The surface this nanobody covers lies on an AraC family ligand binding domain-containing protein from Oenococcus oeni. It is made of strands and their adjoining loops, with hydrophobic side chains set among polar groups and exposed backbone. Every structure and binding effect described here is computed, and none is measured.

Target sequence: VLDWNLNFFGGHTQKVDDTWIVPLNKHQAFELIFVVNGQEIVNFEHDSYLLNSGDFVLIPPGFIHTVSALKNLTYFCFHFDIDDPSFVVGLIQNSPIYFPKDSSVNQEITPIIEDMNKMISSKVYSFEDKMNLQIYLSKMLLKFNSLINKQPTVIGSSQSKYAKTISEMIKNEFNDHGLYFATRFLNGPDNQKIQV

Starting nanobody: QVQLVESGGGLVQAGDSLRLACAASGITGSIIAMGWFRQAPGKEREYIARIYWRIGVTYYADSVKGRYTISRDNAKNTAYLQMNSLKPEDTANYYCAAKLFYSDSSSGRLFDYWGQGTQVTVSS

The predicted pose of the binder on its target:
């Protein structure tokens, strides 16, 4: 019996100018950001990643971040969640954030990302489009699980307790931020100008 | 409190080089980026360059590309602007700016902290 919900909160592709910035942000969903062209910088409190064309990042729920365009940026991003605490905590613990174009994980997942981008570019979504998005998202998560979410260090009920504890910590940090996230990302590109 | 102090300005001849420094103090977190702006008499403040602190990536305005180099010293919380082949039109007051990770800038501004400026005068 399936005992989880897998949700897709939409996505978009946008070209932005070289001064574009999304201010400090966090959200309860995973976010995948794929660089179609140009360069983007993703900043966390203690880490920063330069993304070139074909690179992507997977931002875990709760990770406070800001992003900046650097040069000629066109990006595709989408948000999703799954209410399976074991999978979420396992992915957070074991996944890198950054996936450069020439990495094996990137090369396996990018065809799925590109197909999702094509589907999301449509303004009208048929039943088939919605079903295919669900299939591709599920396929992507299955590949992440097999490639990144390795055997837990604990077994059985110990895994569930540990994952539940971390998941509860993450949820408690985020209860009031879902609306801010949805407004900024689901309404399309952030048009904020650089202010001096 | 966060303070930015510029130094290294002065009077030079056209064709000379000059290096500006901006020392940041009172930093209570991670620097995201530091940058330089300039303002000539009677003109609006002009963006010049920025450096993203942790990874060292730089971005330059077209007006100074190839002549100016921005760099940083992480240990000293100091950004530098190396200015080569100076021209009289580079005469301006030069301002340092910074953005910190937890700065008061939920508004999306590129920079939130500013220095007092240092004057650069280039004579012909």
């Amino acid at each position: 019996v399936l005992d989880w919900n897998l949700n897709f909160f939409g996505g978009h592709t946008q070209k932005v100018d070289d001064t574009w910035i999304v201010p400090l942000n966090k959200h309860q969903a995973f976010e995948l950001i794929f660089v179609v062209n140009g360069q983007e910088i993703v900043n966390f409190e203690h880490d920063s990643y330069l993304l070139n064309s074909g690179d992507f990042v997977l931002i875990p729920p709760g990770f406070i971040h800001t992003v900046s365009a650097l040069k000629n940026l066109t990006y595709f991003c989408f948000h999703f969640d799954i209410d399976d605490p074991s999978f979420v905590v396992g992915l957070i613990q074991n996944s890198p954030i950054y996936f450069p174009k020439d990495s094996s994980v990137n090369q396996e997942i990018t065809p799925i990302i590109e197909d999702m981008n094509k589907m999301i570019s449509s303004k009208v979504y048929s039943f088939e489009d919605k079903m295919n998005l669900q299939i591709y998202l599920s396929k992507m998560l299955l590949k992440f699980n097999s490639l990144i979410n390795k055997q837990p260090t604990v077994i059985g009920s110990s895994q569930s307790k540990y994952a539940k504890t971390i998941s509860e910590m993450i949820k408690n940090e985020f209860n009031d931020h879902g609306l801010y996230f949805a407004t900024r990302f689901l309404n399309g590109p952030d048009n904020q100008k650089i202010q001096v | 409190q966060v303070q930015l102090v510029e130094s290294g300005g002065g009077l030079v001849q056209a064709g000379d080089s000059l290096r500006l420094a901006c020392a940041a103090s009172g930093i209570t977190g991670s620097i995201i980026a530091m940058g330089w702006f300039r303002q000539a008499p009677g003109k609006e403040r002009e963006y010049i360059a920025r450096i993203y602190w942790r990874i060292g990536v730089t971005y330059y305005a077209d007006s100074v590309k190839g002549r100016y180099t921005i760099s940083r010293d992480n240990a000293k919380n100091t950004a530098y602007l190396q200015m080569n082949s100076l021209k009289p039109e580079d005469t301006a007051n030069y301002y340092c700016a910074a953005k910190l990770f937890y700065s008061d800038s939920s508004s999306g501004r590129l920079f939130d902290y500013w220095g007092q400026g240092t004057q650069v005068t280039v004579s012909s």

Residues are numbered sequentially along each chain, not by an antibody scheme. The binder's CDR2 loop lies across target Ile41, Ser48 and Leu70 and reaches Asp18. CDR1 meets target Asn43 and Glu45, while CDR3 rests against Ile21, Leu24, Phe44, Glu45 and Ile64. Each step makes one or more swaps in the parent sequence, the best design so far, and is judged against it.

## Step 1: Four swaps across CDR2 and CDR3

The binder's swaps are Tyr52 to Phe, Val57 to Leu, Phe101 to Tyr and Ser106 to Pro. Tyr52 rests on target Ile41, Ser68 and Leu70, Val57 on Ile41 and Leu70, and Phe101 on Leu24, Phe44, Glu45 and Ile64. Ser106 has no lasting contact.

The calculation strongly disfavors this variant, and the parent stays. No reliable binding arrangement emerges. Three interface residues change together, so the blame cannot be assigned.

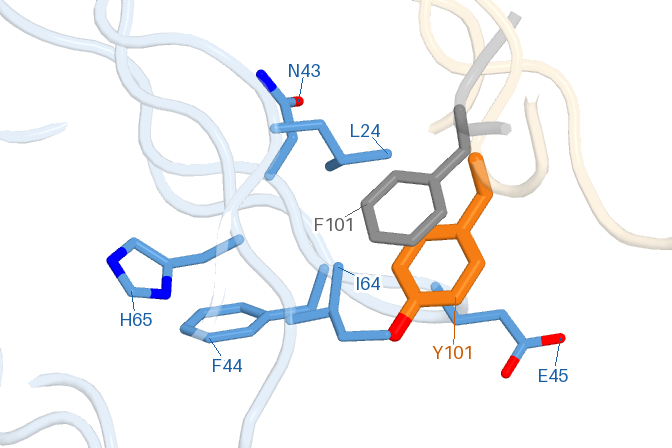
Binder Phe101 to Tyr, with the old side chain in gray, the new one in orange and target residues, including Leu24, Phe44 and Ile64, in blue. Throughout, dashed lines are the polar contacts of just the one model drawn; only those that persist from model to model count as bonds in the text.

## Step 2: Two isoleucines

Binder Ile32, which touches target Asn43, goes to Leu, and Ile55, which touches Ile41 and Ser48, goes to Met.

Predicted binding is essentially unchanged, and neither swap is kept. Leu32 still meets Asn43, while the longer Met55 trades Ile41 for Tyr49 and Leu50. Both positions appear to accept another hydrophobic side chain of similar volume.

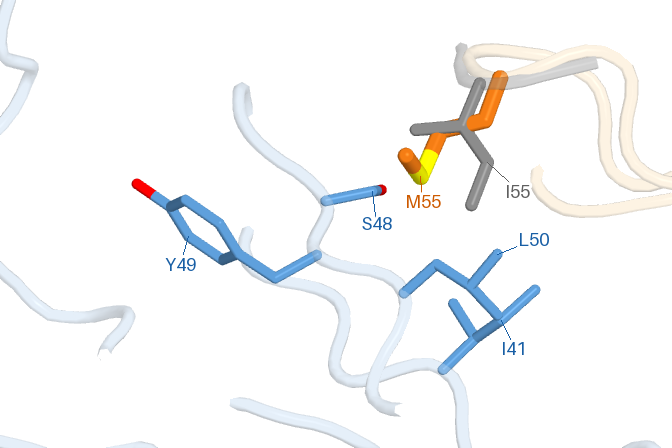
Binder Ile55 to Met beside target Ile41, Ser48, Tyr49 and Leu50.

## Step 3: Methionine at 101

The only swap is binder Phe101 to Met, replacing the ring that lies against target Leu24, Phe44, Glu45 and Ile64.

The variant is predicted to bind more weakly and is dropped. Met101 reaches the same four residues, and binder Arg54 even gains hydrogen bonds, so the contacts alone do not explain the loss. A flexible chain may fill this site less well than a flat, rigid ring.

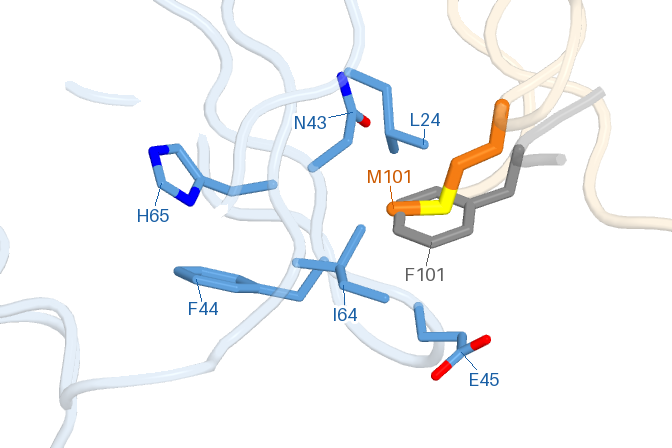
Binder Phe101 to Met among target Leu24, Phe44, Glu45 and Ile64.

## Step 4: Positions 58 and 107

Binder Thr58 goes to Ala and Ser107 to Thr. Neither old residue touches the target consistently.

The pair comes out behind in the prediction and is discarded. The new residues make no lasting contact either, but binder Tyr102 loses target Leu24. An indirect effect on loop shape is possible.

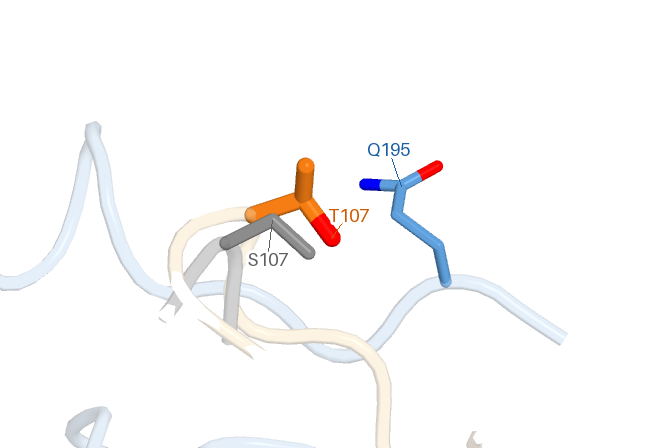
Binder Ser107 to Thr, shown with target Gln195.

## Step 5: Positions 101 and 109

Binder Phe101 to His is paired with Arg109 to Leu. Phe101 occupies the site around target Leu24, Phe44 and Ile64, whereas Arg109 only grazes Ile21.

These swaps are predicted to destabilize the complex greatly, and the parent is retained. The model finds no convincing placement for the binder. A smaller, polar ring in a largely hydrophobic site is a plausible cause, though Leu109 may contribute.

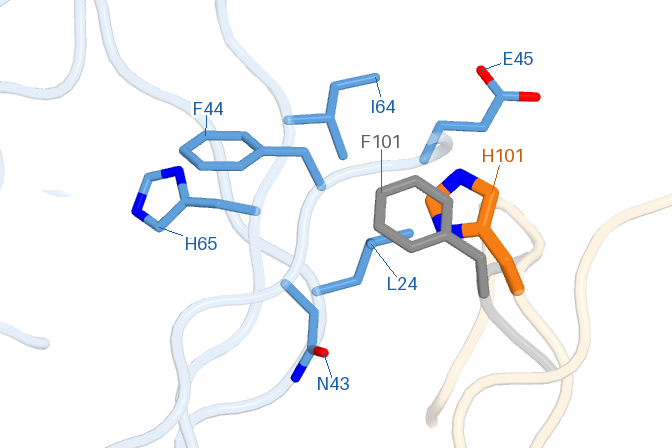
Binder Phe101 to His, with the variant laid onto the earlier pose near target Leu24, Phe44 and Ile64.

## Step 6: Aromatic and aliphatic exchanges

The binder receives Tyr52 to Leu, Val57 to Phe, Thr58 to Met and Ser105 to Val. Tyr52 and Val57 share target Ile41 and Leu70, Thr58 has no regular partner, and Ser105 brushes Pro23.

This design falls far behind in the prediction and is set aside, with no dependable docked structure. As in step 1, positions 52 and 57 change together. Their fit over the target strands may be sensitive to shape, but neither is tested alone.

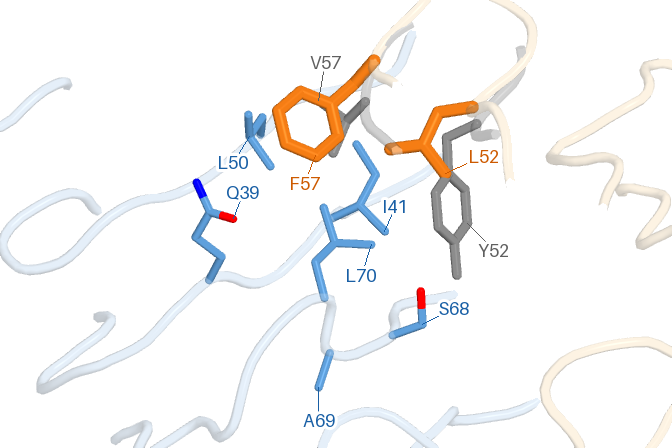
Binder Tyr52 to Leu and Val57 to Phe near target Ile41, Leu50, Ser68 and Leu70.

## Step 7: Positions 30 and 108

Binder Ser30 goes to Arg and Gly108 to Asn. Ser30 hydrogen-bonds to the backbone of target Glu45, and Gly108 lightly touches Ile21 and Pro23.

The calculation favors the pair, and both swaps enter the parent sequence. Arg30 hydrogen-bonds to Ser48 and to the backbone of Phe44, Glu45 and Asp47, and lies against Glu45 and His46. Binder Arg54 leaves His46 and forms a salt bridge with Asp47, while Asn108 remains peripheral. Arginine's several hydrogen-bond donors plausibly suit this acidic loop, but the two swaps cannot be credited separately.

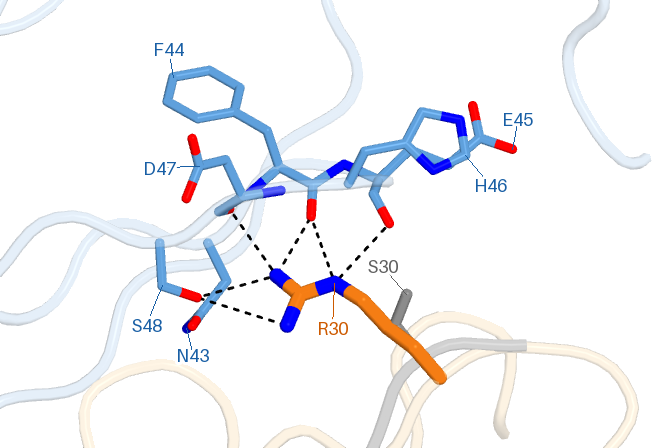
Binder Ser30 to Arg by target Phe44, Glu45, His46, Asp47 and Ser48, with the old binder laid onto the new pose.

## Step 8: Leucine at 101

Binder Phe101 goes to Leu. In the current parent, the ring touches target Leu24, Asn43, Phe44, Glu45, Ile64 and Thr66.

Predicted binding is much weaker, so Phe101 stays. Leu101 retains only Leu24 and Glu45, and binder Arg30 and Tyr102 lose their packing against Glu45. Together with the methionine result, this suggests that hydrophobicity is not enough and that the site needs the ring's breadth.

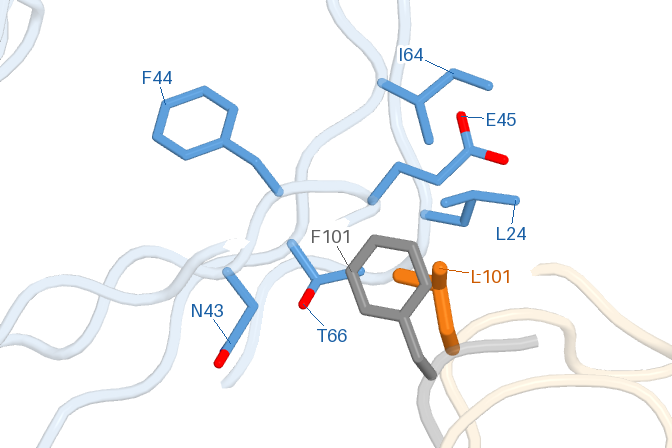
Binder Phe101 to Leu among target Leu24, Asn43, Phe44, Glu45, Ile64 and Thr66.

## Step 9: Positions 54 and 99

The binder's swaps are Arg54 to Asn and Lys99 to Arg. Arg54 lies on target Asp47 and Ser48 and forms the salt bridge with Asp47. Lys99 now has no stable partner.

The combination is disfavored by the calculation and is not kept. Asn54 only skims His46, Arg99 only skims Ile21, Pro23 and Thr66, and binder Tyr59 loses its packing on Leu70. The missing salt bridge is one possible cause, but this pair cannot establish it.

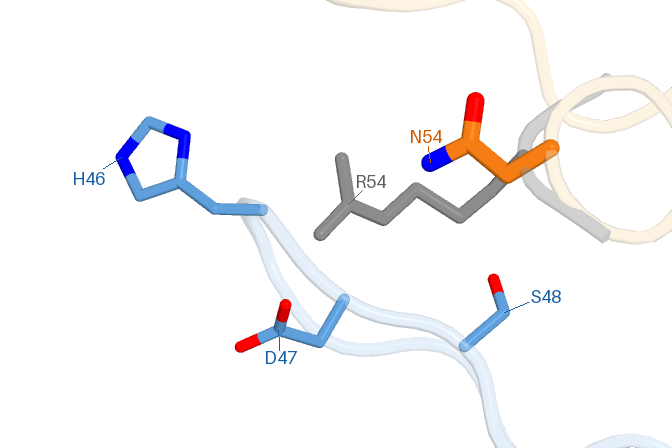
Binder Arg54 to Asn near target His46, Asp47 and Ser48.

## Step 10: Position 54 alone

Binder Arg54 to Asn is now made by itself, again replacing the partner of target Asp47 and Ser48.

The prediction comes out level, and the parent is unchanged. Asn54 makes only light contact with His46, Asp47 and Ser48. Elsewhere, binder Arg50 gains a hydrogen bond to the Ala69 backbone, and Val57 gains Ile41 and Leu50. The salt bridge thus seems dispensable, and the previous loss probably involves Arg99 in that setting.

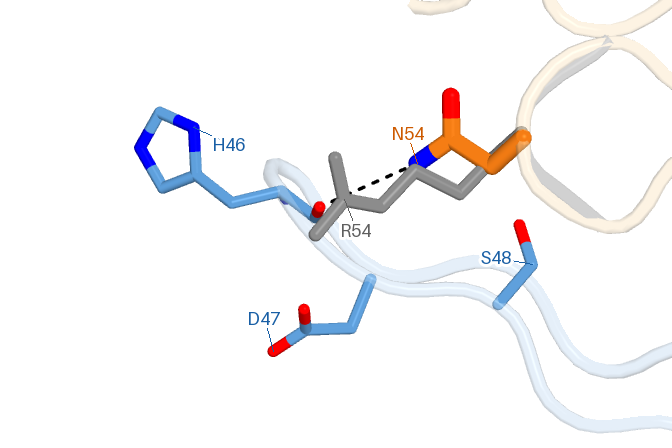
Binder Arg54 to Asn by target His46, Asp47 and Ser48, with the old binder laid onto the new pose.

## Step 11: Swaps in all three loops

Binder Arg30 returns to Ser, alongside Arg54 to Asn, Lys99 to Arg and Arg109 to Glu. Arg30 and Arg54 both engage the target stretch from Phe44 to Ser48. Lys99 has no lasting contact, and Arg109 grazes Ile21.

This variant is predicted to bind more tightly and becomes the parent sequence. Ser30 hydrogen-bonds to His46 and the Glu45 backbone. Asn54 now lies against His46, Asp47 and Ser48, with hydrogen bonds to Ser48 and the Phe44 backbone. Arg99 and Glu109 stay marginal.

Two of these swaps are the pair disfavored in step 9, so context matters. Removing the long Arg30 may let Asn54 take over its hydrogen-bond partners, although Glu109 could also contribute.

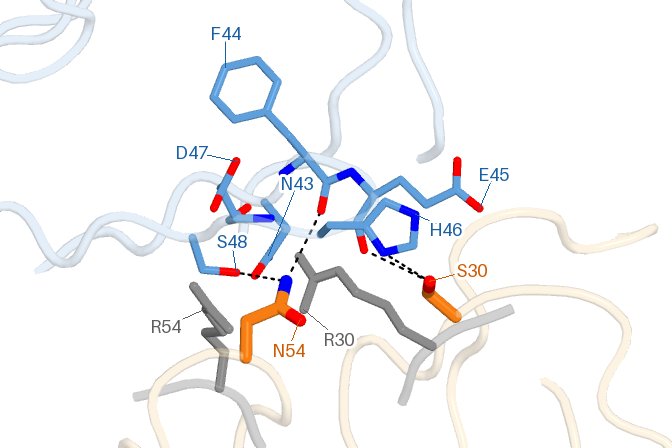
Binder Arg30 to Ser and Arg54 to Asn along target residues Asn43 to Ser48.

## Step 12: Positions 59 and 110

Binder Tyr59 goes to Arg and Leu110 to Ile. Tyr59 lies against target Asp18, Leu70 and Lys71, hydrogen-bonding to Asp18 and the Leu70 backbone. Leu110 brushes Thr19 and Ile21.

The calculation heavily disfavors the change, and the parent stands. Arg59 keeps Leu70 and hydrogen-bonds to Gln39 but loses Asp18 and Lys71, while Ile110 keeps the same faint contacts. Tyrosine's combination of ring and hydroxyl is the likelier loss, though it is not isolated.

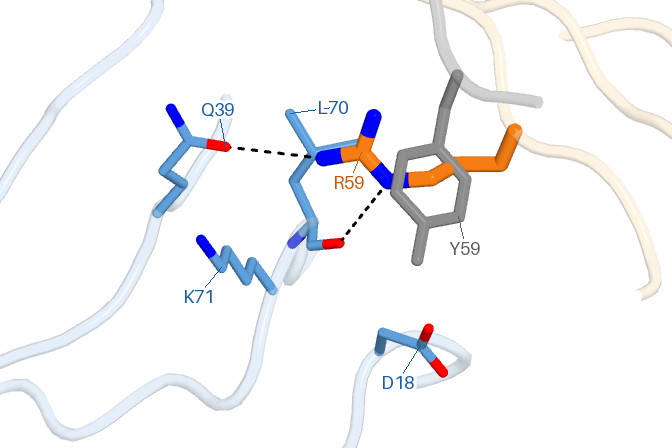
Binder Tyr59 to Arg near target Asp18, Gln39, Leu70 and Lys71.

## Step 13: Positions 99 and 108

Binder Arg99 to Ile comes with Asn108 to Trp. Both old residues lightly touch target Ile21 and Pro23, and Asn108 also skims Thr19.

The variant is predicted to bind far more weakly and is dropped. Ile99 only brushes Ile21, Trp108 settles against Asn25, and the binder shifts on the target. Binder Ser30 loses its bond to His46, and Ile55 loses Tyr49. The bulky tryptophan may not fit the earlier arrangement.

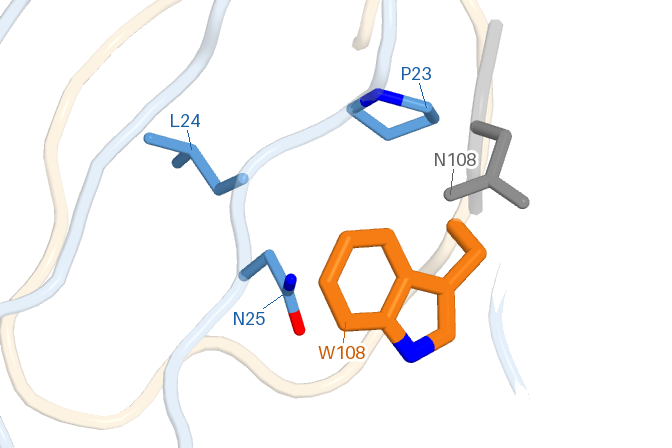
Binder Asn108 to Trp near target Pro23, Leu24 and Asn25, with the old binder laid onto the new pose.

## Step 14: Positions 99 and 106

Binder Arg99, which skims target Ile21 and Pro23, goes to Leu. Ser106, just touching Pro23, goes to Asp.

The pair is predicted to destabilize the complex and is not carried forward. Leu99 does pack against Ile21, but Asp106 has no steady partner and binder Ile55 loses Tyr49. An added hydrophobic contact does not guarantee a gain, and the cause of the loss is unclear.

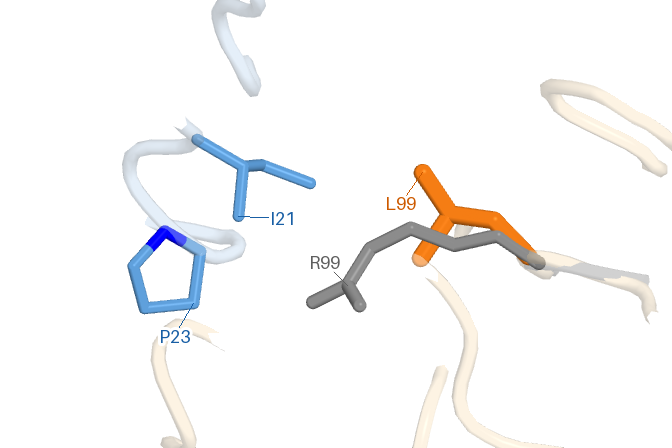
Binder Arg99 to Leu beside target Ile21 and Pro23.

## Step 15: Isoleucine at 54

Binder Asn54 goes to Ile. The asparagine lies on target His46, Asp47 and Ser48 and hydrogen-bonds to Ser48 and the Phe44 backbone.

Isoleucine comes out behind in the prediction, so Asn54 remains. Ile54 touches the same three residues but cannot make the side-chain hydrogen bonds. Since arginine and asparagine both serve here, the position seems to need hydrogen-bond donors more than a charge.

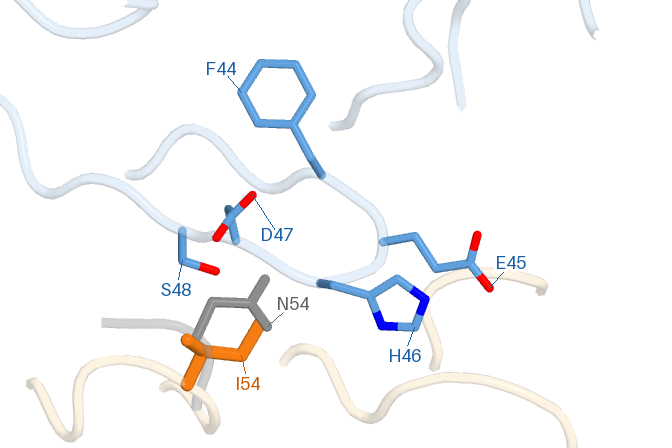
Binder Asn54 to Ile along target residues Phe44 to Ser48.

## Step 16: Aspartate at 102

Binder Tyr102, which rests against target Leu24 and Glu45, goes to Asp.

The swap is predicted to stabilize the complex and is kept. Asp102 only grazes Leu24. Binder Asn54 gains a hydrogen bond to the Glu45 backbone, while Ser30 exchanges its bonds to that backbone and His46 for one to the Glu45 side chain. The contacts of Asp102 itself do not explain the gain, but removing the ring may let these polar groups settle better.

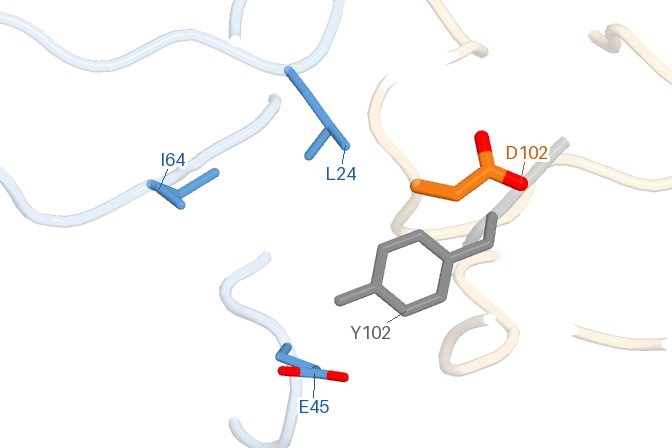
Binder Tyr102 to Asp near target Leu24, Glu45 and Ile64.

## What this target wants

The design from step 16 is the best overall. It comes out far ahead of the start in the prediction, with a confidently modelled interface. It carries Arg54 to Asn, Lys99 to Arg, Tyr102 to Asp, Gly108 to Asn and Arg109 to Glu.

Final nanobody: QVQLVESGGGLVQAGDSLRLACAASGITGSIIAMGWFRQAPGKEREYIARIYWNIGVTYYADSVKGRYTISRDNAKNTAYLQMNSLKPEDTANYYCAARLFDSDSSSNELFDYWGQGTQVTVSS

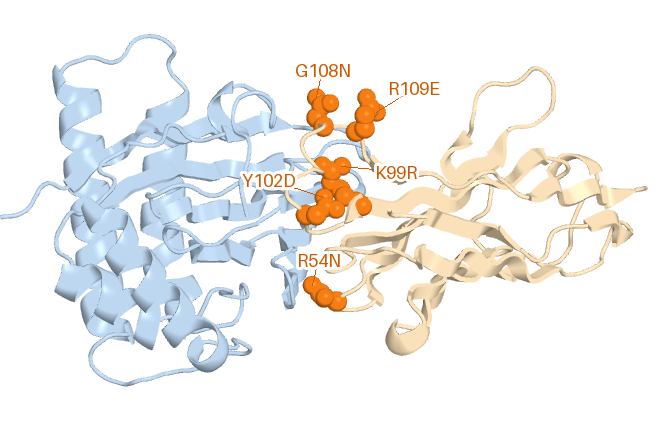
The whole final complex, with the target in pale blue, the binder in pale orange and side chains that differ from the start as orange spheres.

The predictions favor phenylalanine at binder position 101, against target Leu24, Phe44, Glu45 and Ile64. They also favor keeping the binder's Tyr52, Ile55 and Val57 over the strand surface around target Ile41, and Tyr59 against Asp18, Leu70 and Lys71, although these are changed only in combinations. Positions 32 and 55 seem to tolerate similar hydrophobic residues. In the final model, binder Arg50 bonds to the backbone of target Asp18 and Ala69, and framework Asp62 forms a salt bridge with Lys71, but neither is varied.

Along the target stretch from Phe44 to Ser48, the predictions favor hydrogen-bond donors chosen together, with compact Ser30 and Asn54 in the best binder. In that setting, they prefer aspartate to tyrosine at 102. They argue against leucine or methionine at 101 and isoleucine at 54. Less certainly, they also discourage polar rings at 101, arginine at 59, aliphatic residues at 99 and a bulky ring at 108.